# Side-chain requirements for a minibinder against a passerine serine/threonine kinase

The target was a serine/threonine-protein kinase from the perching birds (Passeriformes), possibly a single domain of the full protein. Its binding site centred on a largely hydrophobic helix, flanked by strands bearing aromatic residues and by loops offering backbone groups for hydrogen bonds.

Target sequence: TLSSPFNPDAVPPARAEKPPLEQLYREGPLLGSGGFGSVYSGTRLADGAPVRDGNGALLPLELALLWMVSRPGSRGVVRLLDWFEVPEGFALVMERPERCQDLWYFLDERRFLTEPVARGLFRQVLEAVRHCSSCGVLHRDIKAENVLVDLATGEAKLIDFGCGREQDMPDELRPCPIGTPEYSPPEWILFGCYHGQPATIWSLGILLYELVCGHLPFHTKEDIVRGQLCFPARVSQGGDCQHLIRWCLCMDPTDRPSLEDLFEHSWLQEPCLTQETAEMDPCAQ

Starting minibinder, 63 residues: GLRGVYPLMKTPERKRIMRELIELVENPESSDREIAEKAFELIDVADAEERIAFAQALMAMLQ

Modelled complex:
Amino acid sequence: TLSSPFNPDAVPPARAEKPPLEQLYREGPLLGSGGFGSVYSGTRLADGAPVRDGNGALLPLELALLWMVSRPGSRGVVRLLDWFEVPEGFALVMERPERCQDLWYFLDERRFLTEPVARGLFRQVLEAVRHCSSCGVLHRDIKAENVLVDLATGEAKLIDFGCGREQDMPDELRPCPIGTPEYSPPEWILFGCYHGQPATIWSLGILLYELVCGHLPFHTKEDIVRGQLCFPARVSQGGDCQHLIRWCLCMDPTDRPSLEDLFEHSWLQEPCLTQETAEMDPCAQ
Amino acid sequence: GLRGVYPLMKTPERKRIMRELIELVENPESSDREIAEKAFELIDVADAEERIAFAQALMAMLQ
């Protein structure tokens, strides 16, 4: 005789058919394009919320990592709100501040940032990295282009967690698990391998240098391996900022600080960093 | 890999979802959508410890 512990009258919830992207979101102007595809400004139709939508050739498990850092979210990470299957892979819908600009463009307009402004932005990037780390995720492509500045609040948010790549274009589009060459650590250049935490700390050192100096410290693989740093006079010789940058950029990955060491560093202990970044004054050039 | 995550799942429901994900990933006929949806299902039910273990496995695989 068959016993039925399963209630045959209980119907599992039907998997809802997802309406196409065009029925849920209104696409606006292009925000940017390149090898990674195109990213558009957009608006969620249900409530008018600002979004950004873009196509990417992501693996499904890369999309899972993005979902993971968005649930729960953090103020410092641009959250994945929705996704759609498209012929070239996935279309991703992300949150967007109403008025925003990436940090590369923000810096280019100002040439360089004063230490108090850079400190405020850098701290927020560190908080975002800590959020991702608490979810078990490393961003792997930390650079100015991947930090979005909310121009109304001065808040910084990480974007673009995956390097844009096509699965069907392996060698040319696998430039690195780390992402951008100028942010790549010397152990990757020399040995083709790295540990995630020290490599992330290296890229944060590159970012901090760029914010305060107005340019990248290294342009070629030879520069990276050589590791010579030059600072303009406005960045105090022997000061805490130079110390922090040089520590992050230690050639030996085991000598680099931990994320916790960064938060405890004297340069980051200065008060009033958030208030100074919230001003975002053009005169700060 | 992902198989190493399976014994770390703390409930029969989470083990079932994880097994289904492993089966989808290992089957070359699986669609990317099926894999993504199953991964999201796991993430939405897993606790913090289980999510970290899963993330670490994913990061290692995508290296």

All complexes described here were computational models, and every binding outcome was predicted from them rather than measured.

The starting binder engaged the target's P60–M68 helix through its own helices 3 and 4. Helix 3 also reached target W83 and F90 on the strands, while helix 4 extended to the loop carrying target G136, L138 and R140. Each candidate was made from, and compared with, the best design so far, termed the parent sequence.

## 1. D32→I and R51→Y

Together, D32→I and R51→Y were predicted to impair binding severely. In the parent sequence, D32 on helix 3 lay against target P60 and F90, while R51 on helix 4 hydrogen-bonded to the backbone of target M68 and R71. Tyrosine may have been unable to reproduce those bonds, but the candidate could not be placed reliably on the target, and neither edit could be blamed alone. Both were discarded.

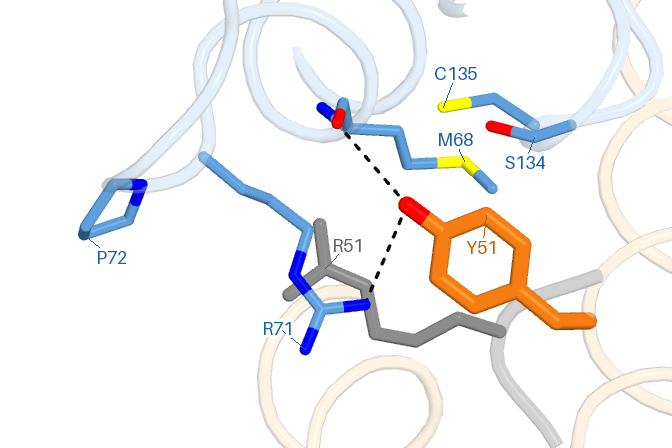
Binder edit R51→Y near target M68, R71 and C135, with the old side chain in gray, the new one in orange and target residues in blue. Only one of the repeated predictions is pictured each time, with dashes for its possible hydrogen bonds; the text goes by what most predictions agree on, which may be fewer bonds.

## 2. I43→W

With I43→W, the modelled interface deteriorated sharply. Binder I43, on helix 3, had nestled against target A64, W67 and M68. No dependable binding arrangement emerged with tryptophan, suggesting that its indole ring was too large for this closely fitted spot. Isoleucine was retained.

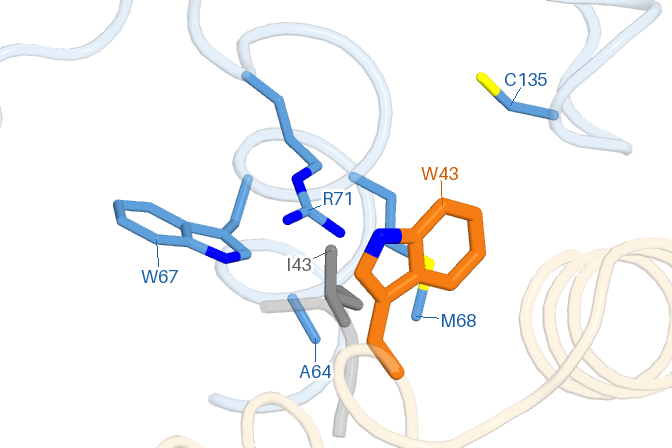
Binder edit I43→W beside target A64, W67 and M68.

## 3. R33→W and I52→S

Predicted binding was reduced by R33→W combined with I52→S. Binder R33, on helix 3, had touched target W83 while lying near the like charge of target R15. Tryptophan removed that charge pairing and spread across target R15, W83, F84 and E85. On helix 4, binder I52 had grazed target S134, C135 and G136, and serine kept only faint contact with C135 and G136. Any benefit from the tryptophan may have been outweighed by the loss of isoleucine, although this candidate could not separate the effects. The parent sequence stood.

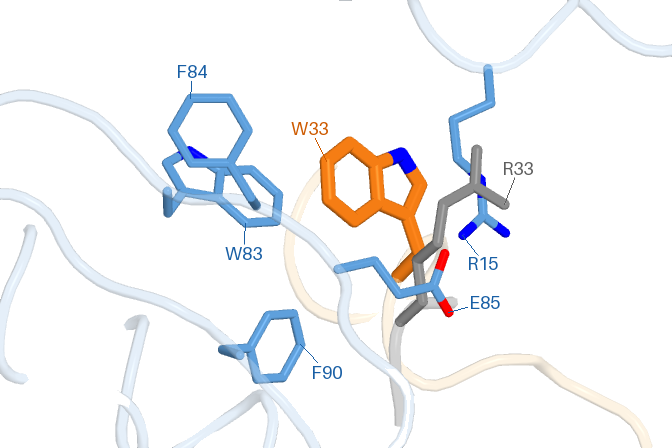
Binder edit R33→W with target R15, W83, F84 and E85.

## 4. R51→P and F54→N

The pair R51→P and F54→N was predicted to destabilize the complex greatly. Both edits fell in binder helix 4, removing the arginine that bonded to the target backbone and the phenylalanine that rested on target M68. Proline can disrupt a helix, and asparagine is a poor substitute for a nonpolar ring. Either might explain why the candidate found no convincing position on the target, and neither was kept.

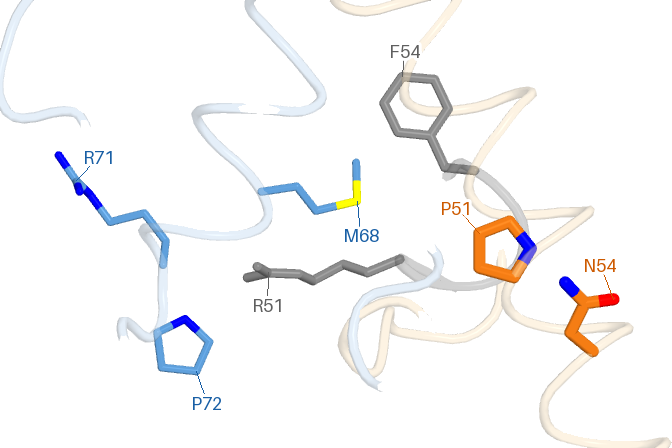
Binder edits R51→P and F54→N, overlaid on the parent's pose, near target M68, R71 and P72.

## 5. F40→I and M59→H

The modelled interface improved with F40→I and M59→H. On binder helix 3, F40 had contacted target L63, A64, W67 and W83. The smaller isoleucine kept W67 and W83, and binder A36 now reached target W83 too. On helix 4, M59 had lain against target L65, L138 and R140, with a backbone hydrogen bond to R140. Histidine kept the L65 contact and bonded instead to the backbone of target G136.

An easier fit beside the tryptophans or better polar pairing with the loop could have accounted for the gain. Both edits entered the parent sequence.

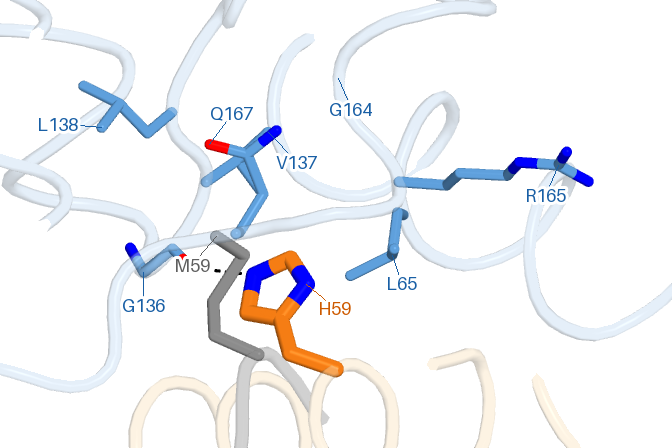
Binder edit M59→H among target L65, G136, V137 and L138.

## 6. L58→I

L58→I was predicted to stabilize the complex. This residue on binder helix 4 touched target L61 and L65 both before and after, so its partners did not explain the result. Isoleucine branches closer to the backbone than leucine and may have matched that nonpolar surface more closely. The edit was carried forward.

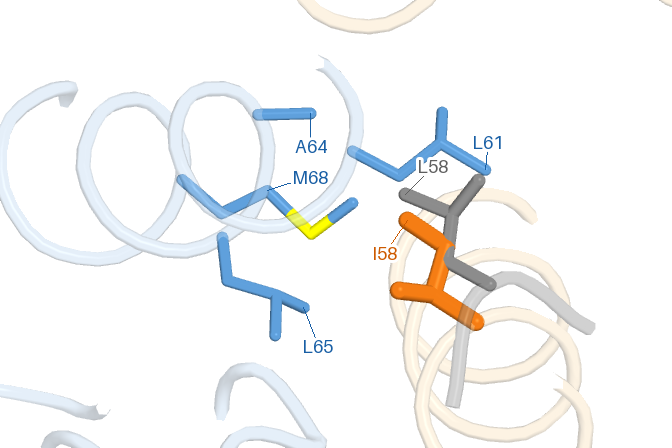
Binder edit L58→I facing target L61, A64, L65 and M68.

## 7. A55→F

Predicted binding was greatly reduced by A55→F. Alanine on binder helix 4 had sat against target M68 and G136, and phenylalanine additionally reached target L65 and V137. Elsewhere, however, binder F54 lost target M68, binder R33 lost target E85, and binder R51 lost its bond to the backbone of target R71. Like charges also drew together, including binder D32 and target E85. The ring appeared to have levered the binder out of position, and alanine stayed.

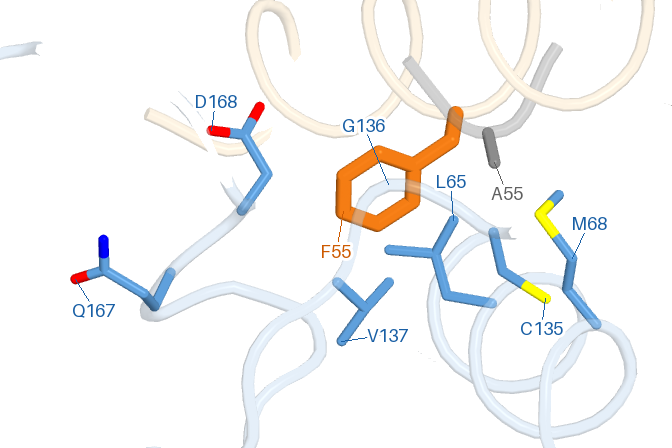
Binder edit A55→F amid target L65, M68, G136 and V137.

## 8. R3→K

The conservative edit R3→K was predicted to improve binding. Position 3 lay on binder helix 1, where neither arginine nor lysine made lasting contact with the target. The positive charge was preserved, and the contacts offered no explanation for the gain. K3 joined I40, I58 and H59 in the parent sequence.

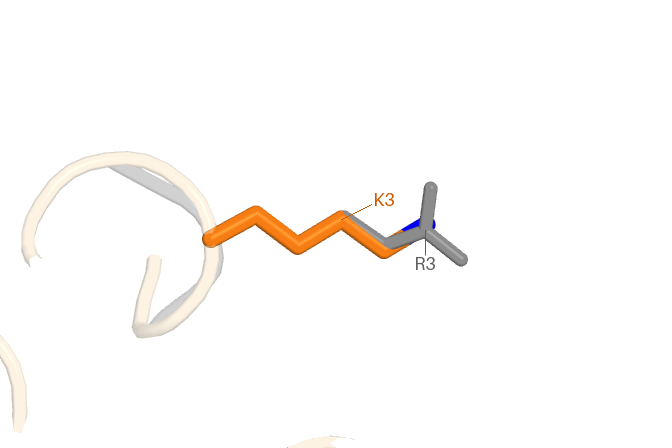
Binder edit R3→K, with no target residue near enough to be drawn.

## 9. I40→M and H59→S

When I40→M was paired with H59→S, the modelled interface deteriorated. Methionine retained target W67 and W83 and added target L63. In the current parent's model, binder H59 rested on target V137 and L138 and hydrogen-bonded to the L138 backbone, whereas serine only brushed target L65 and G136. Binder Q63 gained a hydrogen bond to target R174. A looser hold on the loop was a plausible cause of the decline, though methionine may have contributed. Neither edit was adopted.

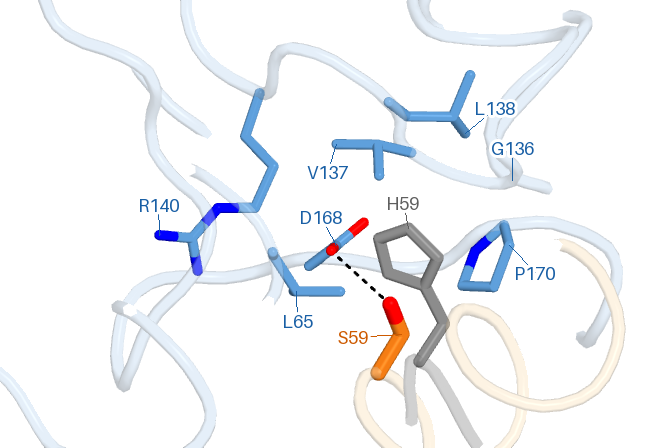
Binder edit H59→S near target L65, G136, V137 and L138.

## 10. A36→E

A36→E was predicted to destabilize the complex severely. The methyl group of A36, on binder helix 3, had been tucked among target P60, W83 and F90. Glutamate brought both length and charge to this nonpolar niche, probably explaining why no trustworthy bound model was obtained. The parent sequence kept its alanine.

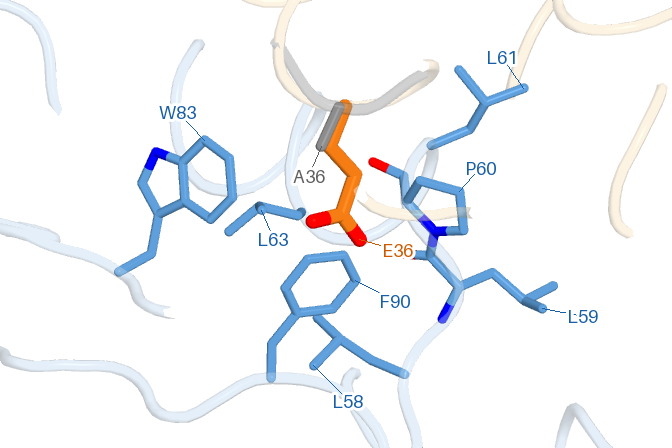
Binder edit A36→E, superimposed on the parent's pose, beside target P60, W83 and F90.

## 11. I43→V

Predicted binding was essentially unchanged by I43→V. The shorter side chain lost target A64 but preserved contact with target W67 and M68, and the backbone hydrogen bond to target R71 survived. Binder I40 picked up target L63, while binder R33 approached the like-charged target R15. Position 43 thus seemed to tolerate a small trim far more readily than the bulk of tryptophan. With no clear gain, I43 remained.

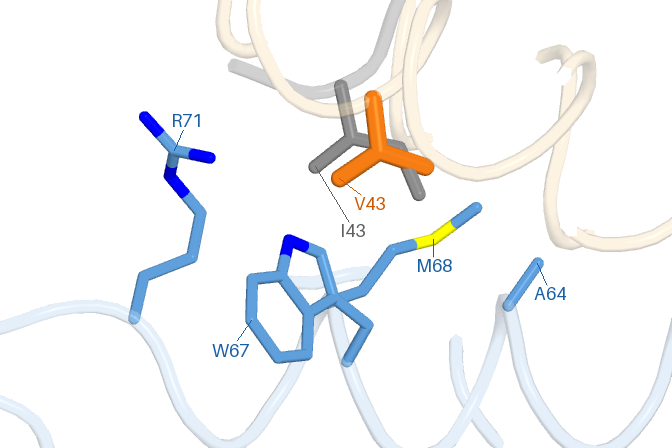
Binder edit I43→V against target A64, W67, M68 and R71.

## 12. I58→L

The reversion I58→L was predicted to impair binding strongly. Leucine still met target L61 and L65, and contacts even appeared elsewhere: binder R51 bonded to the backbone of target M68, binder H59 touched target L65, and binder L62 touched target L61. These additions did not explain the loss, but its direction agreed with candidate 6 in favoring isoleucine, which was kept.

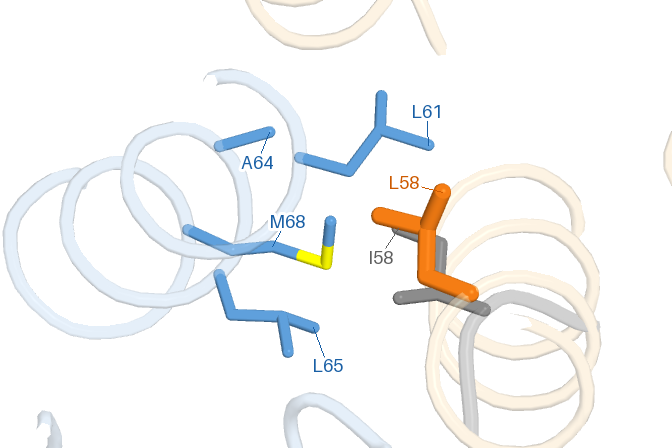
Binder edit I58→L opposite target L61, A64, L65 and M68.

## 13. A55→L

The modelled interface deteriorated markedly with A55→L. Leucine extended beyond alanine's partners, target M68 and G136, to target L65, C135 and V137. Meanwhile, binder I52 parted from target S134 and C135, and binder F54 from target M68. As with phenylalanine, a larger residue gained contacts while its neighbours lost theirs, implying that position 55 had to be small for helix 4 to seat closely. The edit was dropped.

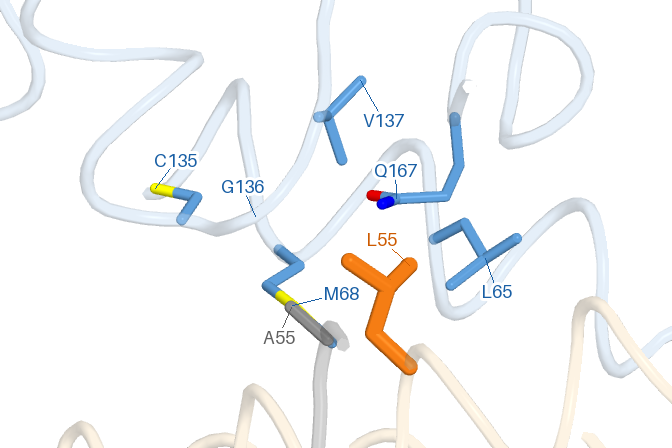
Binder edit A55→L among target L65, M68, C135, G136 and V137.

## 14. I52→S

On its own, I52→S reduced predicted binding. In this parent sequence, I52 lay against target S134, C135 and G136, whereas serine merely skimmed G136. A new contact between binder H59 and target L65 did not compensate. Nonpolar coverage of this helix end on the target appeared useful, and its loss may also have contributed to the outcome of candidate 3. I52 was retained.

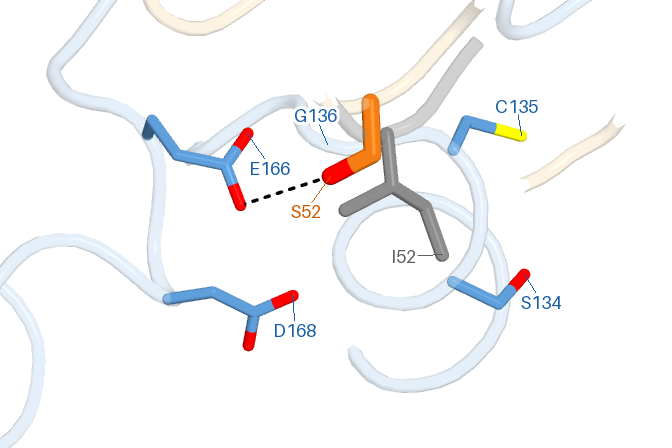
Binder edit I52→S next to target S134, C135 and G136.

## 15. H59→W

H59→W was predicted to destabilize the complex. Tryptophan contacted target L65, L138 and R140, and binder Q63 gained a hydrogen bond to target R140. Histidine's contact with target V137 and its bond to the target L138 backbone were lost, however. Considered alongside methionine and serine, this suggested that the loop suited a medium-sized side chain able both to pack and to hydrogen-bond. Histidine stayed in place.

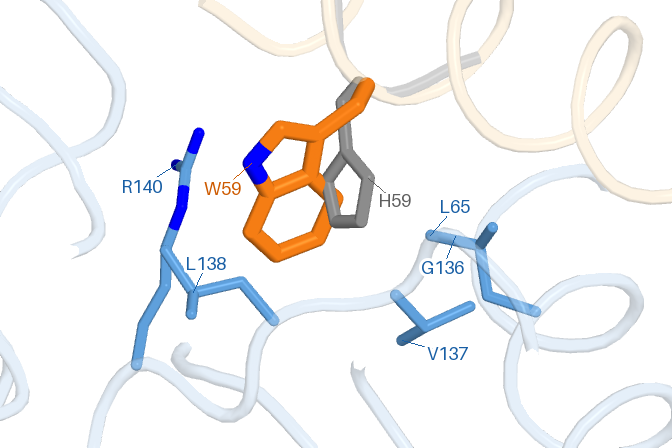
Binder edit H59→W with target L65, V137, L138 and R140.

## 16. D44→V and I58→L

Combining D44→V with I58→L greatly reduced predicted binding. D44, on binder helix 3, had formed a hydrogen bond with target W67 and a salt bridge with target R71, while valine offered only nonpolar contact with W67. Leucine again met target L61 and L65, and binder F54 lost target M68. Because I58→L had been very damaging alone, the cost of removing the aspartate could not be established. Both edits were rejected.

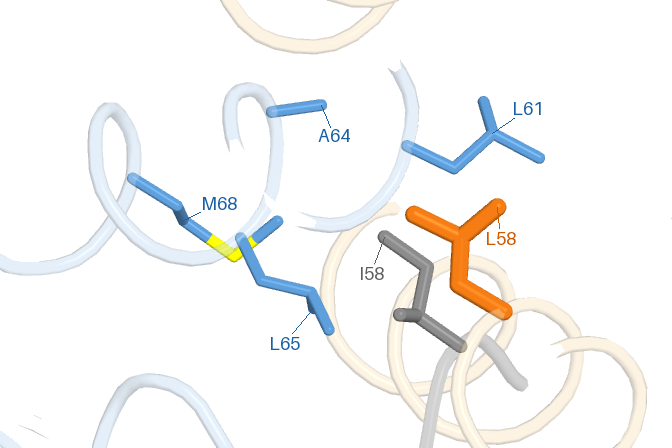
Binder edit I58→L alongside target L61, L65 and M68.

## 17. L2→Y and I35→Y

L2→Y together with I35→Y was predicted to impair binding severely. On binder helix 1, position 2 made only glancing contact with target L61 as either residue. On helix 3, Y35 retained isoleucine's partners, target P60 and L61, while binder I52 lost target C135. Tyrosine at the more closely engaged position 35 may have shifted the binder, but the edits were not tested separately. The parent sequence was left as it was.

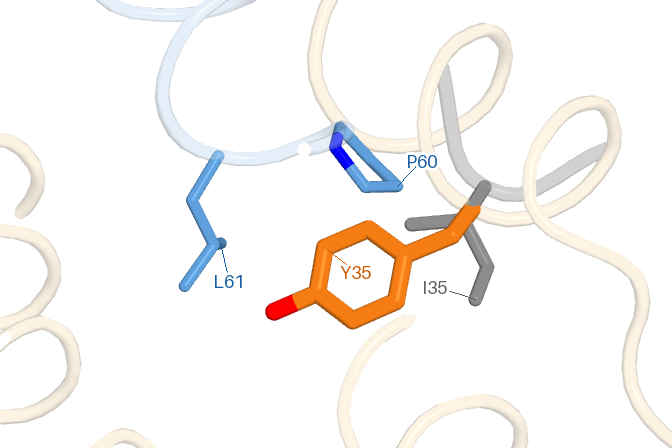
Binder edit I35→Y beside target P60 and L61.

## The resulting design and what the target favored

Candidate 8 was the best design overall. It carried R3→K, F40→I, L58→I and M59→H, its interface was modelled with confidence, and its predicted binding was greatly improved over the start.

Final sequence: GLKGVYPLMKTPERKRIMRELIELVENPESSDREIAEKAIELIDVADAEERIAFAQAIHAMLQ

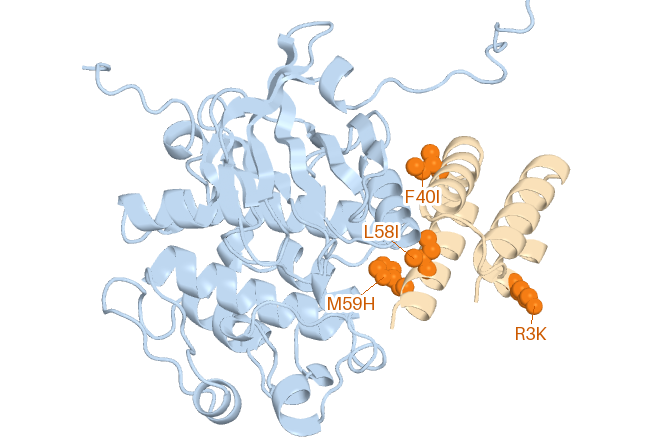
The whole final complex, with the target in pale blue, the binder in pale orange and side chains that differ from the start as orange spheres.

The predictions favored a pair of helices presenting compact, mostly nonpolar side chains to the target's P60–M68 helix. On binder helix 3, this meant I35 against target P60 and L61, a small A36 among target P60, W83 and F90, and isoleucine or valine at position 43 against target W67 and M68. Binder I40 met target W67 and W83, and binder D44 made polar bonds to target W67 and R71, although neither contribution was isolated.

On binder helix 4, the models favored I52 over target S134–G136, a small A55 beside F54 at target M68, isoleucine rather than leucine at position 58 against target L61 and L65, and H59 bonding to the target's loop backbone. Away from the interface, lysine was preferred to arginine at binder position 3 for no evident reason.

The predictions argued against glutamate at binder position 36, added bulk at 43 or 55, serine at 52 and tryptophan at 59. Replacements of binder D32, I35, R51 and F54 also fared badly, but only paired edits tested them. Across this site, side chains that fitted without displacing their neighbours were expected to serve binding better than those that simply touched more of the target.